# Fitting a nanobody to a greasy helix edged with charge

How does a binder hold a surface that is oily in the middle and charged around the edges? Greasy side chains want to be covered by other greasy side chains, while lysines and glutamates want water or a partner of opposite charge. A side chain that suits one patch may be a poor neighbor a few ångströms away.

The target is a double-stranded DNA-binding protein from Nitrososphaerota, possibly shown as a single domain. The binder is a nanobody, a small one-domain antibody fragment that makes contact through three loops: CDR1, CDR2 and CDR3. Every structure and every binding outcome described here comes from a computer model; none has been measured.

Target sequence: MTEEDKELEILKAKRLREMQKNINEQQKQEDLKAQKLSSPDVPSPREILIKQLGYRGLEVLQNAETQFSNETQLVVIKLAELIQSGEVTETIDGGKLLTLIN

Starting binder sequence: QVQLQESGGGLVQAGGSLRLSCAASGNISGALRTGWYRQAPGKEREFVASINSMGNTDYADSVKGRFTISRDNAKNTVYLQMNSLKPEDTAVYYCAVRLITVRARLSLEYYWGQGTQVTVSS

Predicted complex (target, then binder):
């Protein structure tokens, strides 16, 4: 053995690492393309609202989306509009969010 | 503060048509849903139709295919076109708006009109 066997294993490992890196970069490019096609330039109403949520806000939102999905979607869209227009600037905690969904 | 005024009710023979209007005073740009409800004498108020902020509509089974709800945002007005009217459609019809407002505070408000009478004779 084994000096050439060691060099061959190192070369195989290097080629495998480079193949994996190329696969990962290709996958990263496909993921970036998919994100752009899903309109990454315009945040979703949900993303806009989440940035404005305060104490237990996300917990309340998630529960409401599970239990009252249609009604919650309307509230999310409307709150996002008001946030984007500058009419809502305050933090929306979970208690406040509950009063808006009910 | 929003005030709602229904109009367009009246007496009509079975098979006839009426168009109800609900005119809003004040800004209803925050409305999540606008709808029509009705109450016959001695009965509880029941849902008829609604239109949400995205334009999606919903109808009670008893009026599907006969009634159409629509909205004109420029006029702050919601309509209910009622075709193929039946005596059992006789009721006081109420307009209602569910609105998120930011005037005094961020809040969910619920406003009702005073109603308009619809009477369908046989």
């Amino acid at each position: 053995m084994t000096e050439e066997d060691k060099e061959l294993e190192i070369l195989k490992a290097k080629r495998l690492r480079e193949m994996q890196k190329n696969i990962n970069e290709q996958q990263k490019q496909e993921d970036l393309k998919a994100q752009k096609l899903s309109s990454p330039d315009v945040p979703s109403p949900r993303e806009i609202l989440i940035k404005q949520l305060g104490y237990r806000g996300l917990e309340v939102l998630q529960n409401a989306e599970t239990q009252f999905s249609n009604e919650t979607q309307l509230v999310v869209i409307k709150l996002a509009e008001l946030i984007q227009s500058g009419e809502v600037t305050e933090t929306i905690d979970g208690g406040k969010l509950l009063t808006l969904i009910n | 503060q929003v005030q709602l005024q229904e109009s367009g009710g009246g007496l009509v023979q079975a098979g006839g048509s009426l168009r109800l209007s609900c005119a809003a005073s004040g800004n209803i740009s925050g409305a999540l849903r606008t709808g029509w409800y009705r109450q016959a004498p001695g009965k509880e108020r029941e849902f008829v139709a609604s239109i949400n902020s995205m334009g999606n509509t919903d109808y009670a089974d008893s009026v599907k295919g006969r009634f159409t709800i629509s909205r004109d945002n420029a006029k702050n007005t919601v309509y209910l076109q009622m075709n193929s009217l039946k005596p059992e459609d006789t009721a006081v019809y109420y307009c209602a708006v569910r609105l998120i407002t930011v005037r005094a505070r961020l809040s969910l408000e619920y406003y009702w009109g005073q109603g308009t009478q619809v009477t369908v004779s046989s």

Residues are numbered sequentially along each chain, not by an antibody scheme.

On the target, a helix offers Leu74, Val75, Lys78 and Leu79, and a nearby segment offers Val88, Ile92, Lys96 and Leu100. In the starting binder, Leu32 of CDR1 covers Val75 and Lys78, while Asn52 and Met54 of CDR2 meet Leu74. In CDR3, Ile100 reaches Lys78 and Leu79, Leu108 meets Leu100, and Leu106 sits among Leu79, Val88, Ile92 and Leu100, its backbone hydrogen-bonded to Lys96. This design is the first baseline.

## Trial 1: Phenylalanine in place of Asn52

Does phenylalanine in place of the binder's Asn52 enhance binding to the target? Asn52, in CDR2, rests against target Leu74.

No, it is predicted to reduce binding, so the baseline stands. Phe52 still meets Leu74, and binder Val102 gains contact with target Glu87, but the binder settles differently. A large aromatic ring may simply be too bulky here.

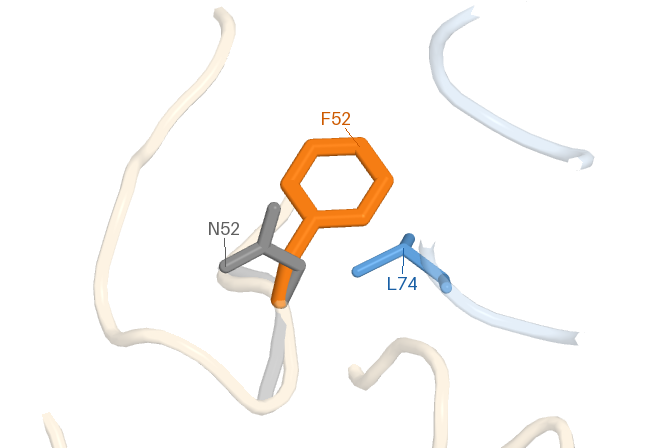
Close-up of phenylalanine in place of Asn52, with the old side chain gray, the new one orange and target Leu74 blue. These views use one predicted model apiece and draw its polar contacts as dashes; a bond that most other predictions lack is treated as absent in the text.

## Trial 2: Valine in place of Met54

Estimate whether valine in place of the binder's Met54 improves, impairs or maintains binding. Met54, also in CDR2, lies against target Leu74.

It likely maintains predicted binding, and the baseline is kept. Val54 still covers Leu74, though binder Leu32 loses its contact with Lys78 as the pose moves. Swapping one nonpolar side chain for another probably preserves the local chemistry.

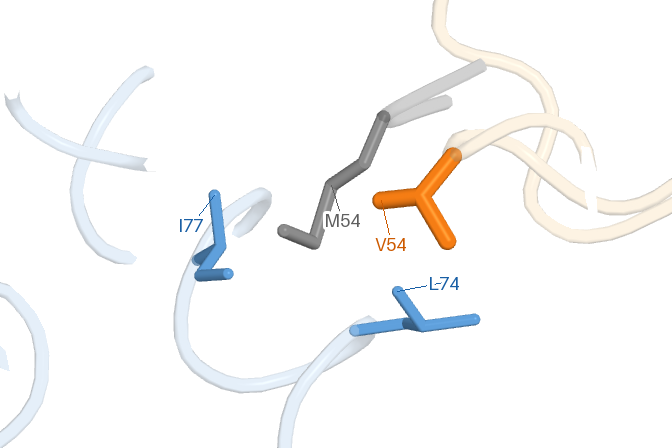
Close-up of valine in place of Met54, with target Leu74 and Ile77 drawn.

## Trial 3: Valine in place of Leu108

Could valine in place of the binder's Leu108 cost it some of its grip on the target? Leu108, in CDR3, meets target Leu100.

Yes, the predicted grip loosens, and the baseline does not change. Val108 keeps Leu100, while Ile100 and Val102 of the binder pick up target Leu100 and Glu87. Leu32, however, lets go of Lys78. Valine is smaller than leucine, so it may fill this spot less well.

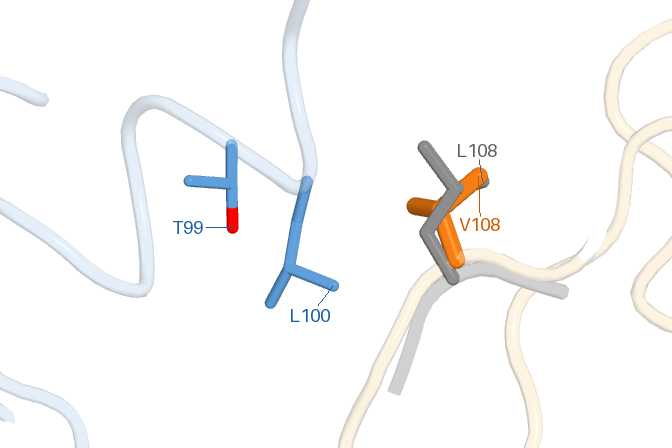
Close-up of valine in place of Leu108, with target Thr99 and Leu100 drawn.

## Trial 4: Tryptophan in place of Met54

Is binding lost with tryptophan in place of the binder's Met54? The baseline methionine touches only Leu74 on the target.

No, it's preserved in the prediction, about level with the baseline, which stays. Trp54 spreads over target Asn70, Gln73, Leu74 and Ile77. Elsewhere, binder Arg33 forms a salt bridge with Glu71, the Arg98 side chain hydrogen-bonds to the backbone of Asn102, and Val102 meets Glu87. Why so many added contacts bring no predicted gain is not clear from the contacts themselves.

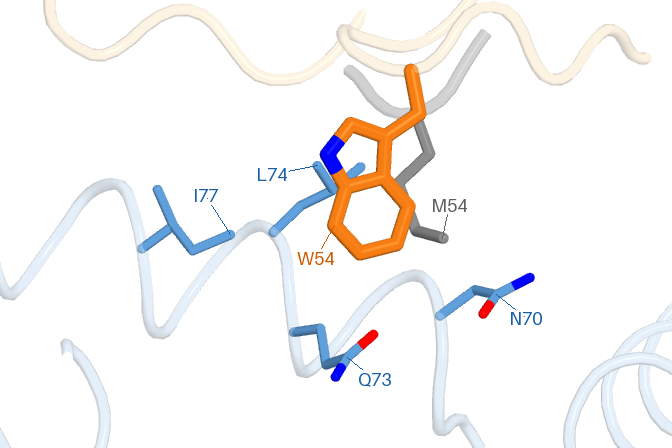
Close-up of tryptophan in place of Met54, with target Asn70, Gln73, Leu74 and Ile77 drawn.

## Trial 5: Tryptophan in place of Leu106

Does tryptophan in place of the binder's Leu106 enhance binding to the target? Leu106 is the busiest CDR3 residue, touching target Leu79, Val88, Ile92 and Leu100, with its backbone bonded to Lys96.

No, it is predicted to reduce binding by a large margin, and the baseline holds. The model finds no arrangement it can trust, so no new contacts can be read. Tryptophan is probably too large for a space that leucine fills.

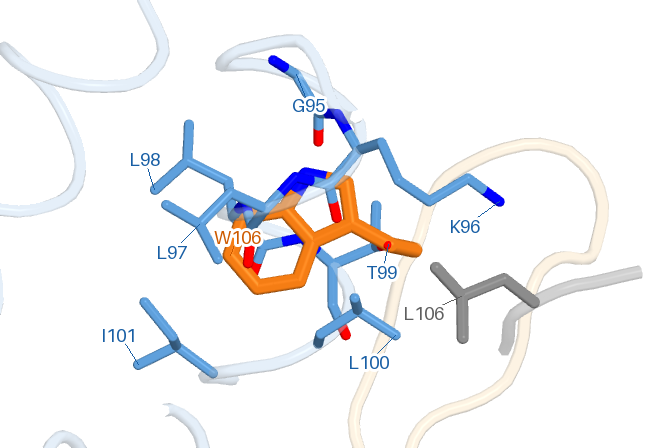
Close-up of tryptophan in place of Leu106, with target residues Gly95 through Ile101 drawn.

## Trial 6: Alanine in place of Leu32

Estimate whether alanine in place of the binder's Leu32 improves, impairs or maintains binding. Leu32, in CDR1, covers target Val75 and Lys78.

It likely impairs predicted binding, so the baseline remains. Ala32 has no lasting contact with the target. Its neighbor Ala31 moves onto Lys78, Arg33 pairs with Glu71, and Ile100 reaches Leu100, yet these gains do not make up the difference. Alanine is likely too small to replace leucine's greasy surface.

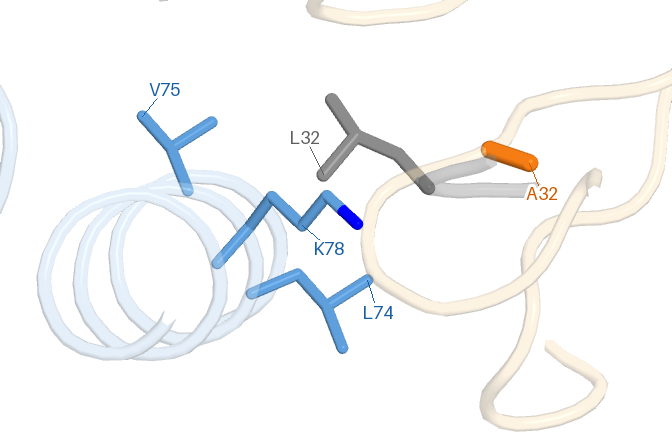
Close-up of alanine in place of Leu32, with target Leu74, Val75 and Lys78 drawn.

## Trial 7: Histidine in place of Val102

Could histidine in place of the binder's Val102 cost it some of its grip on the target? Val102, in CDR3, only grazes target Leu82, Glu87 and Val88.

No, the predicted grip stays about as before, and so does the baseline. His102 lies against Glu87, Val88 and Glu90 and hydrogen-bonds to Glu90, while binder Leu32 loses Lys78. The polar gain may be offset by that greasy loss.

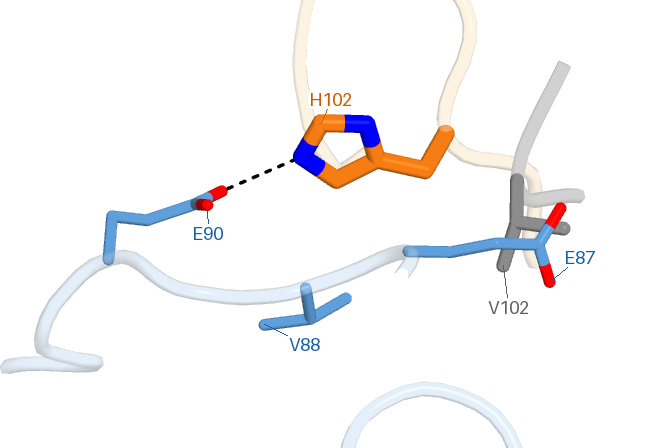
Close-up of histidine in place of Val102, with target Glu87, Val88 and Glu90 drawn.

## Trial 8: Proline in place of Leu106

Is binding lost with proline in place of the binder's Leu106? In the baseline, this leucine sits among target Leu79, Val88, Ile92 and Leu100, and its backbone bonds to Lys96.

Yes, predicted binding declines steeply, and the baseline is retained. Again the model offers no dependable pose. Proline is smaller and stiffer than leucine, so it probably cannot fill the same space.

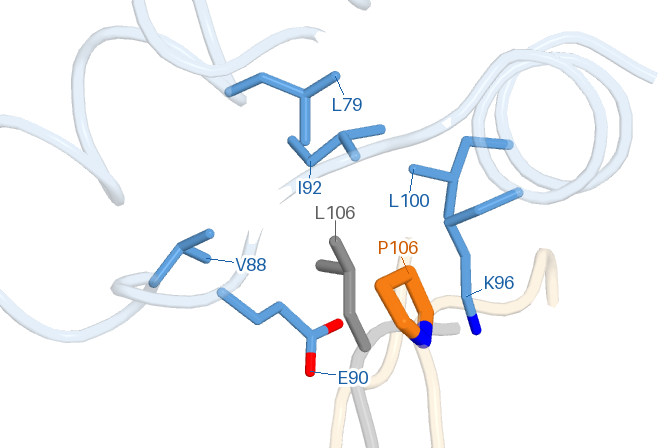
Close-up of proline in place of Leu106, with target Leu79, Val88, Glu90, Ile92, Lys96 and Leu100 drawn.

## Trial 9: Aspartate in place of Leu32

Does aspartate in place of the binder's Leu32 enhance binding to the target? The leucine lies over target Val75 and Lys78, one greasy residue and one positively charged.

No, it is predicted to reduce binding greatly, leaving the baseline in place. No reliable pose emerges. Attraction to Lys78 was conceivable, but a charged side chain is likely a poor match for the greasy surface here.

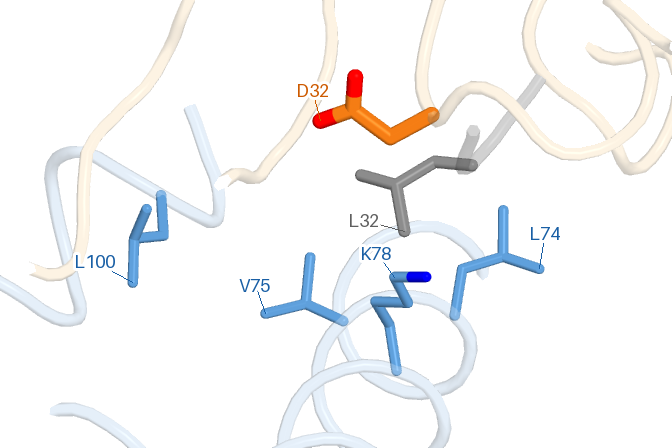
Close-up of aspartate in place of Leu32, with target Leu74, Val75, Lys78 and Leu100 drawn.

## Trial 10: Tyrosine in place of Ser107

Estimate whether tyrosine in place of the binder's Ser107 improves, impairs or maintains binding. Ser107, in CDR3 between two leucines that face the target, just brushes target Leu100.

It likely impairs predicted binding, and severely; the baseline carries on. The modelled pose is too uncertain to interpret. Tyrosine's bulk probably has no room where a small serine sat.

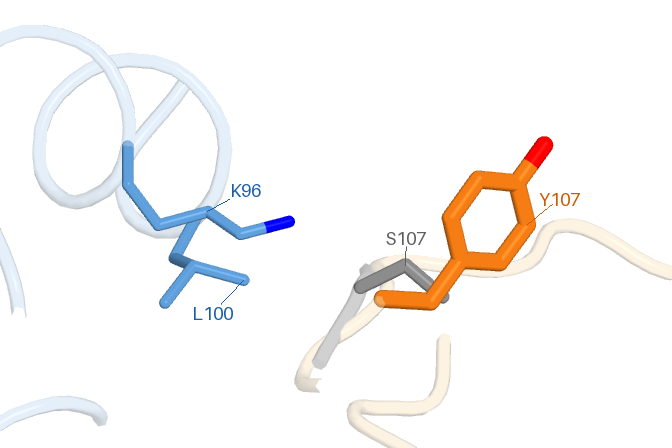
Close-up of tyrosine in place of Ser107, with target Lys96 and Leu100 drawn.

## Trial 11: Tryptophan in place of Asn52

Could tryptophan in place of the binder's Asn52 cost it some of its grip on the target? Asn52 rests against target Leu74.

Yes, the predicted grip loosens, and the baseline is unchanged. The model cannot place this variant with confidence. As with phenylalanine at this position, a large aromatic side chain seems a poor fit.

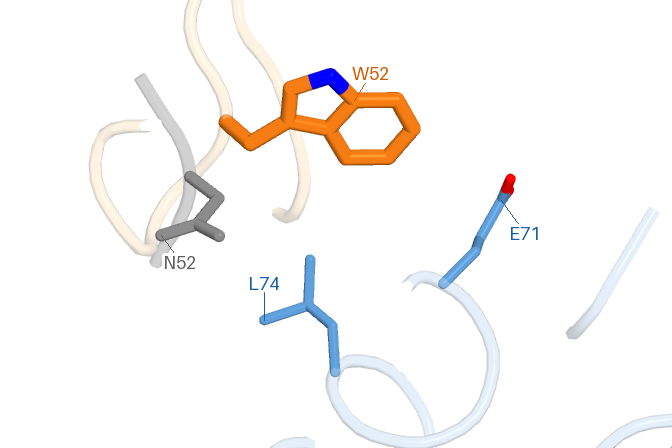
Close-up of tryptophan in place of Asn52, with target Glu71 and Leu74 drawn.

## Trial 12: Leucine in place of Met54

Is binding lost with leucine in place of the binder's Met54? The methionine covers target Leu74.

No, it's gained in the prediction, and this variant becomes the new baseline. Leu54 still covers Leu74, while binder Arg33 pairs with Glu71 and Val102 meets Glu87. Those two extra contacts also appeared with tryptophan here, without a predicted gain, so they do not by themselves explain the result.

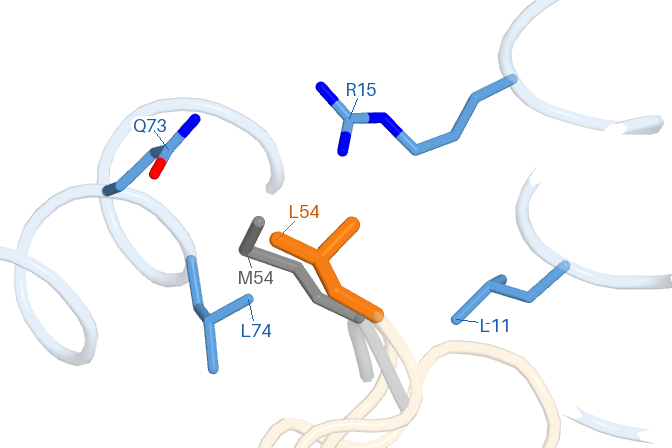
Close-up of leucine in place of Met54, with target Leu11, Arg15, Gln73 and Leu74 drawn.

## Trial 13: Threonine in place of Ile28

Does threonine in place of the binder's Ile28 enhance binding to the target? Ile28, in CDR1, has no steady contact with the target.

Yes, it is predicted to enhance binding, and it joins Leu54 in the new baseline. Thr28 makes no steady contact either. Its neighbors do: Asn27 and Ser29 hydrogen-bond to target Glu87, and the Ser29 backbone bonds to Lys78. Leu106 gives up Leu79. A more polar residue may help this loop settle, though that is only an inference.

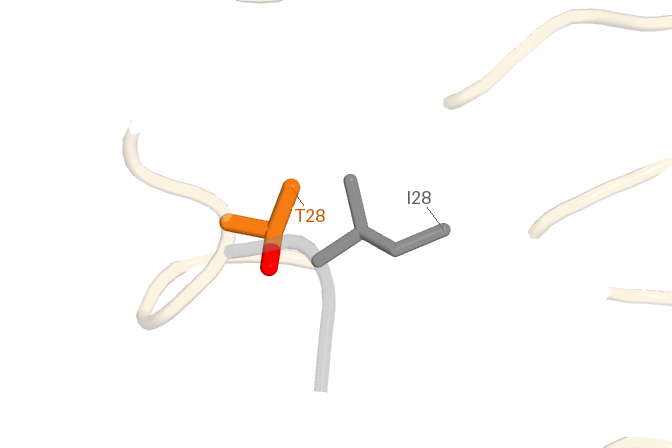
Close-up of threonine in place of Ile28, with no target residue near enough to be drawn.

## Trial 14: Alanine in place of Ser107

Estimate whether alanine in place of the binder's Ser107 improves, impairs or maintains binding. The serine brushes target Leu100.

It likely maintains predicted binding, so the baseline keeps its serine. Ala107 touches Leu100 just as lightly, and Leu106 loses Val88. The serine's hydroxyl is probably of little importance here.

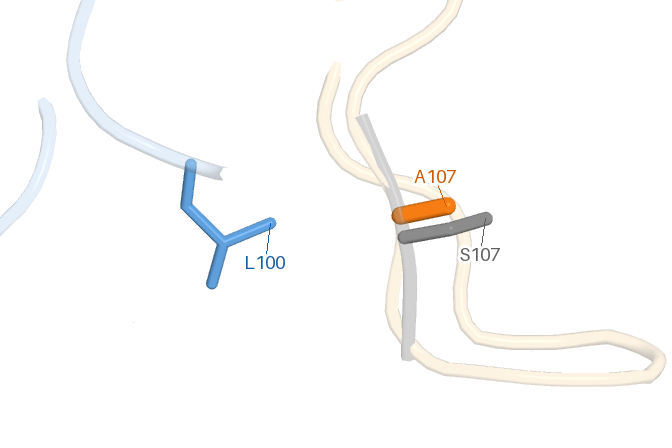
Close-up of alanine in place of Ser107, with target Leu100 drawn.

## Trial 15: Phenylalanine in place of Ser53

Could phenylalanine in place of the binder's Ser53 cost it some of its grip on the target? Ser53, in CDR2, makes only light contact with target Leu74 and Lys78.

No, the predicted grip tightens, and Phe53 enters the baseline beside Leu54 and Thr28. The ring lies against Leu74, Ile77 and Lys78. It likely helps by covering greasy surface that serine left exposed.

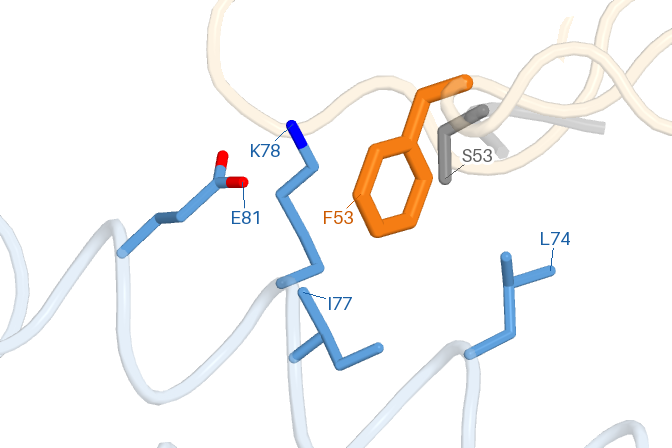
Close-up of phenylalanine in place of Ser53, with target Leu74, Ile77, Lys78 and Glu81 drawn.

## Trial 16: Asparagine in place of Leu32

Is binding lost with asparagine in place of the binder's Leu32? In the current baseline, Leu32 covers target Leu74, Val75 and Lys78.

Yes, predicted binding declines by a wide margin, and the baseline stays. No trustworthy pose results. Asparagine is uncharged but polar, so it likely makes a poor cover for this greasy patch.

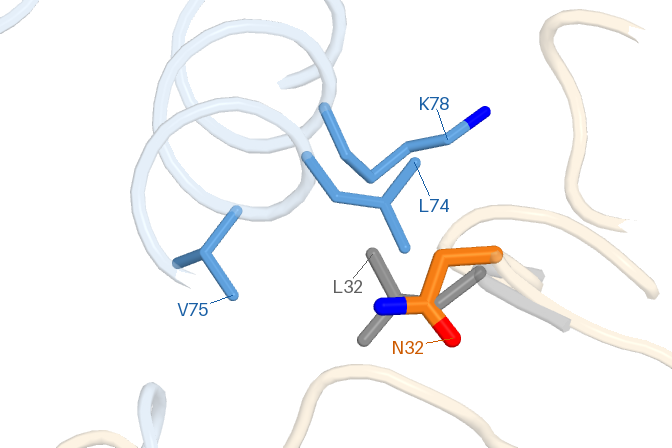
Close-up of asparagine in place of Leu32, with target Leu74, Val75 and Lys78 drawn.

## Trial 17: Tryptophan in place of Gly30

Does tryptophan in place of the binder's Gly30 enhance binding to the target? Gly30, in CDR1, passes close to target Lys78 and Leu82 with little real contact.

No, it is predicted to reduce binding greatly, and the baseline is kept. Trp30 does lie against Glu81 and Leu82, and Leu106 regains Leu79. But Ser29 loses its hydrogen bond to Glu87, and Leu106 loses Glu90. The large side chain probably disturbs a close fit.

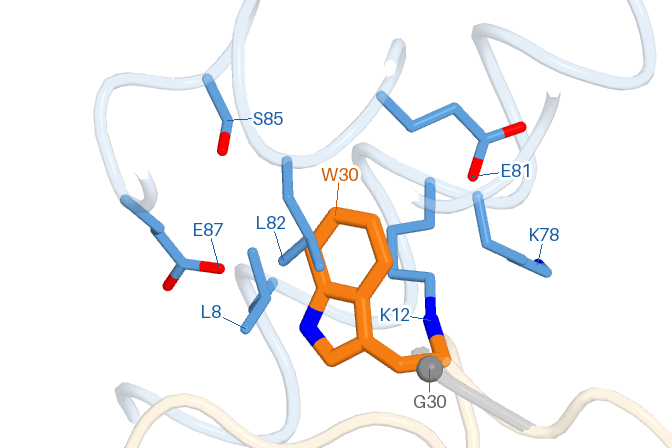
Close-up of tryptophan in place of Gly30, with target Leu8, Lys12, Lys78, Glu81, Leu82, Ser85 and Glu87 drawn.

## Trial 18: Aspartate in place of Gly30

Estimate whether aspartate in place of the binder's Gly30 improves, impairs or maintains binding. The glycine lies near target Lys78 and Leu82.

It likely impairs predicted binding, again by a large margin, and the baseline stands. Asp30 comes close to Glu87, which carries the same negative charge. Ser29 and Val102 lose Glu87, and Leu106 loses its side-chain contact with Lys96, though it regains Leu79. Charge repulsion is a likely contributor.

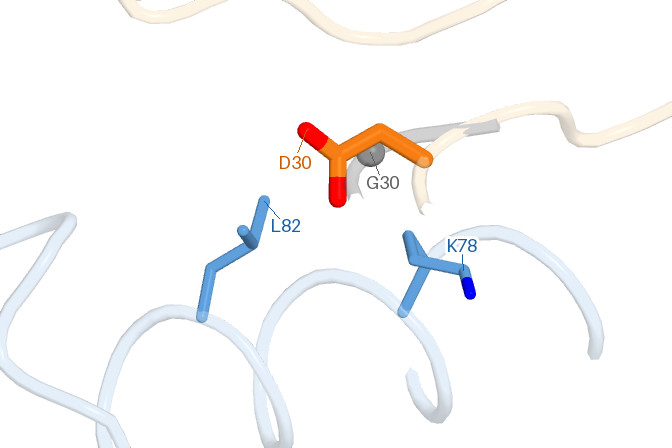
Close-up of aspartate in place of Gly30, with target Lys78 and Leu82 drawn.

## The best design and what this target wants

The overall best design is the baseline left after Trial 15, carrying Leu54, Thr28 and Phe53. It is predicted to bind far better than the starting binder, and its modelled interface is confident.

Final binder sequence: QVQLQESGGGLVQAGGSLRLSCAASGNTSGALRTGWYRQAPGKEREFVASINFLGNTDYADSVKGRFTISRDNAKNTVYLQMNSLKPEDTAVYYCAVRLITVRARLSLEYYWGQGTQVTVSS

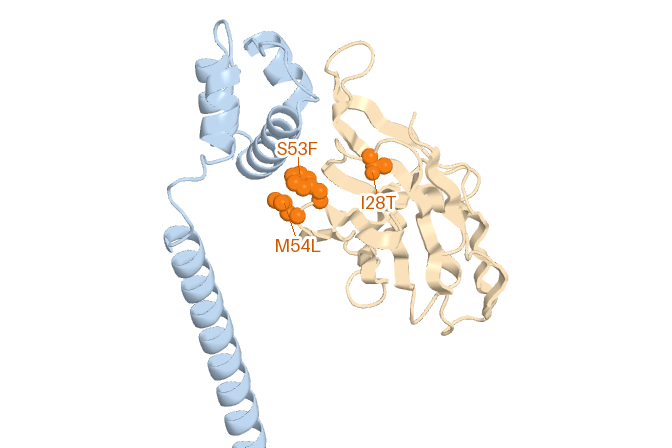
The whole final complex, with the target pale blue, the binder pale orange and the side chains that differ from the start shown as orange spheres.

The predictions favor greasy side chains of the right size at the center. Binder position 106 wants leucine among target Val88, Ile92 and Leu100; both tryptophan and proline fare far worse. Position 32 also wants leucine, over Leu74, Val75 and Lys78: alanine is worse, and polar or charged replacements are worse still. Leucine is preferred to valine at 108.

In CDR2, neighboring positions differ. Position 53 welcomes phenylalanine, 52 does not tolerate large aromatics, and 54 does best with leucine, although methionine, valine and tryptophan are predicted to be roughly equal to one another.

Small residues matter too. Keep glycine at 30, and keep 107 small. Threonine at 28 is favored without touching the target steadily, so its benefit may be indirect.

Around the rim, the final model pairs binder Arg33 and Arg98 with target Glu71, and Asn27 and Ser29 with Glu87. These partners make chemical sense, but none was mutated, so their individual worth is untested. Avoid adding negative charge near Glu87, and do not assume that more contacts mean better predicted binding.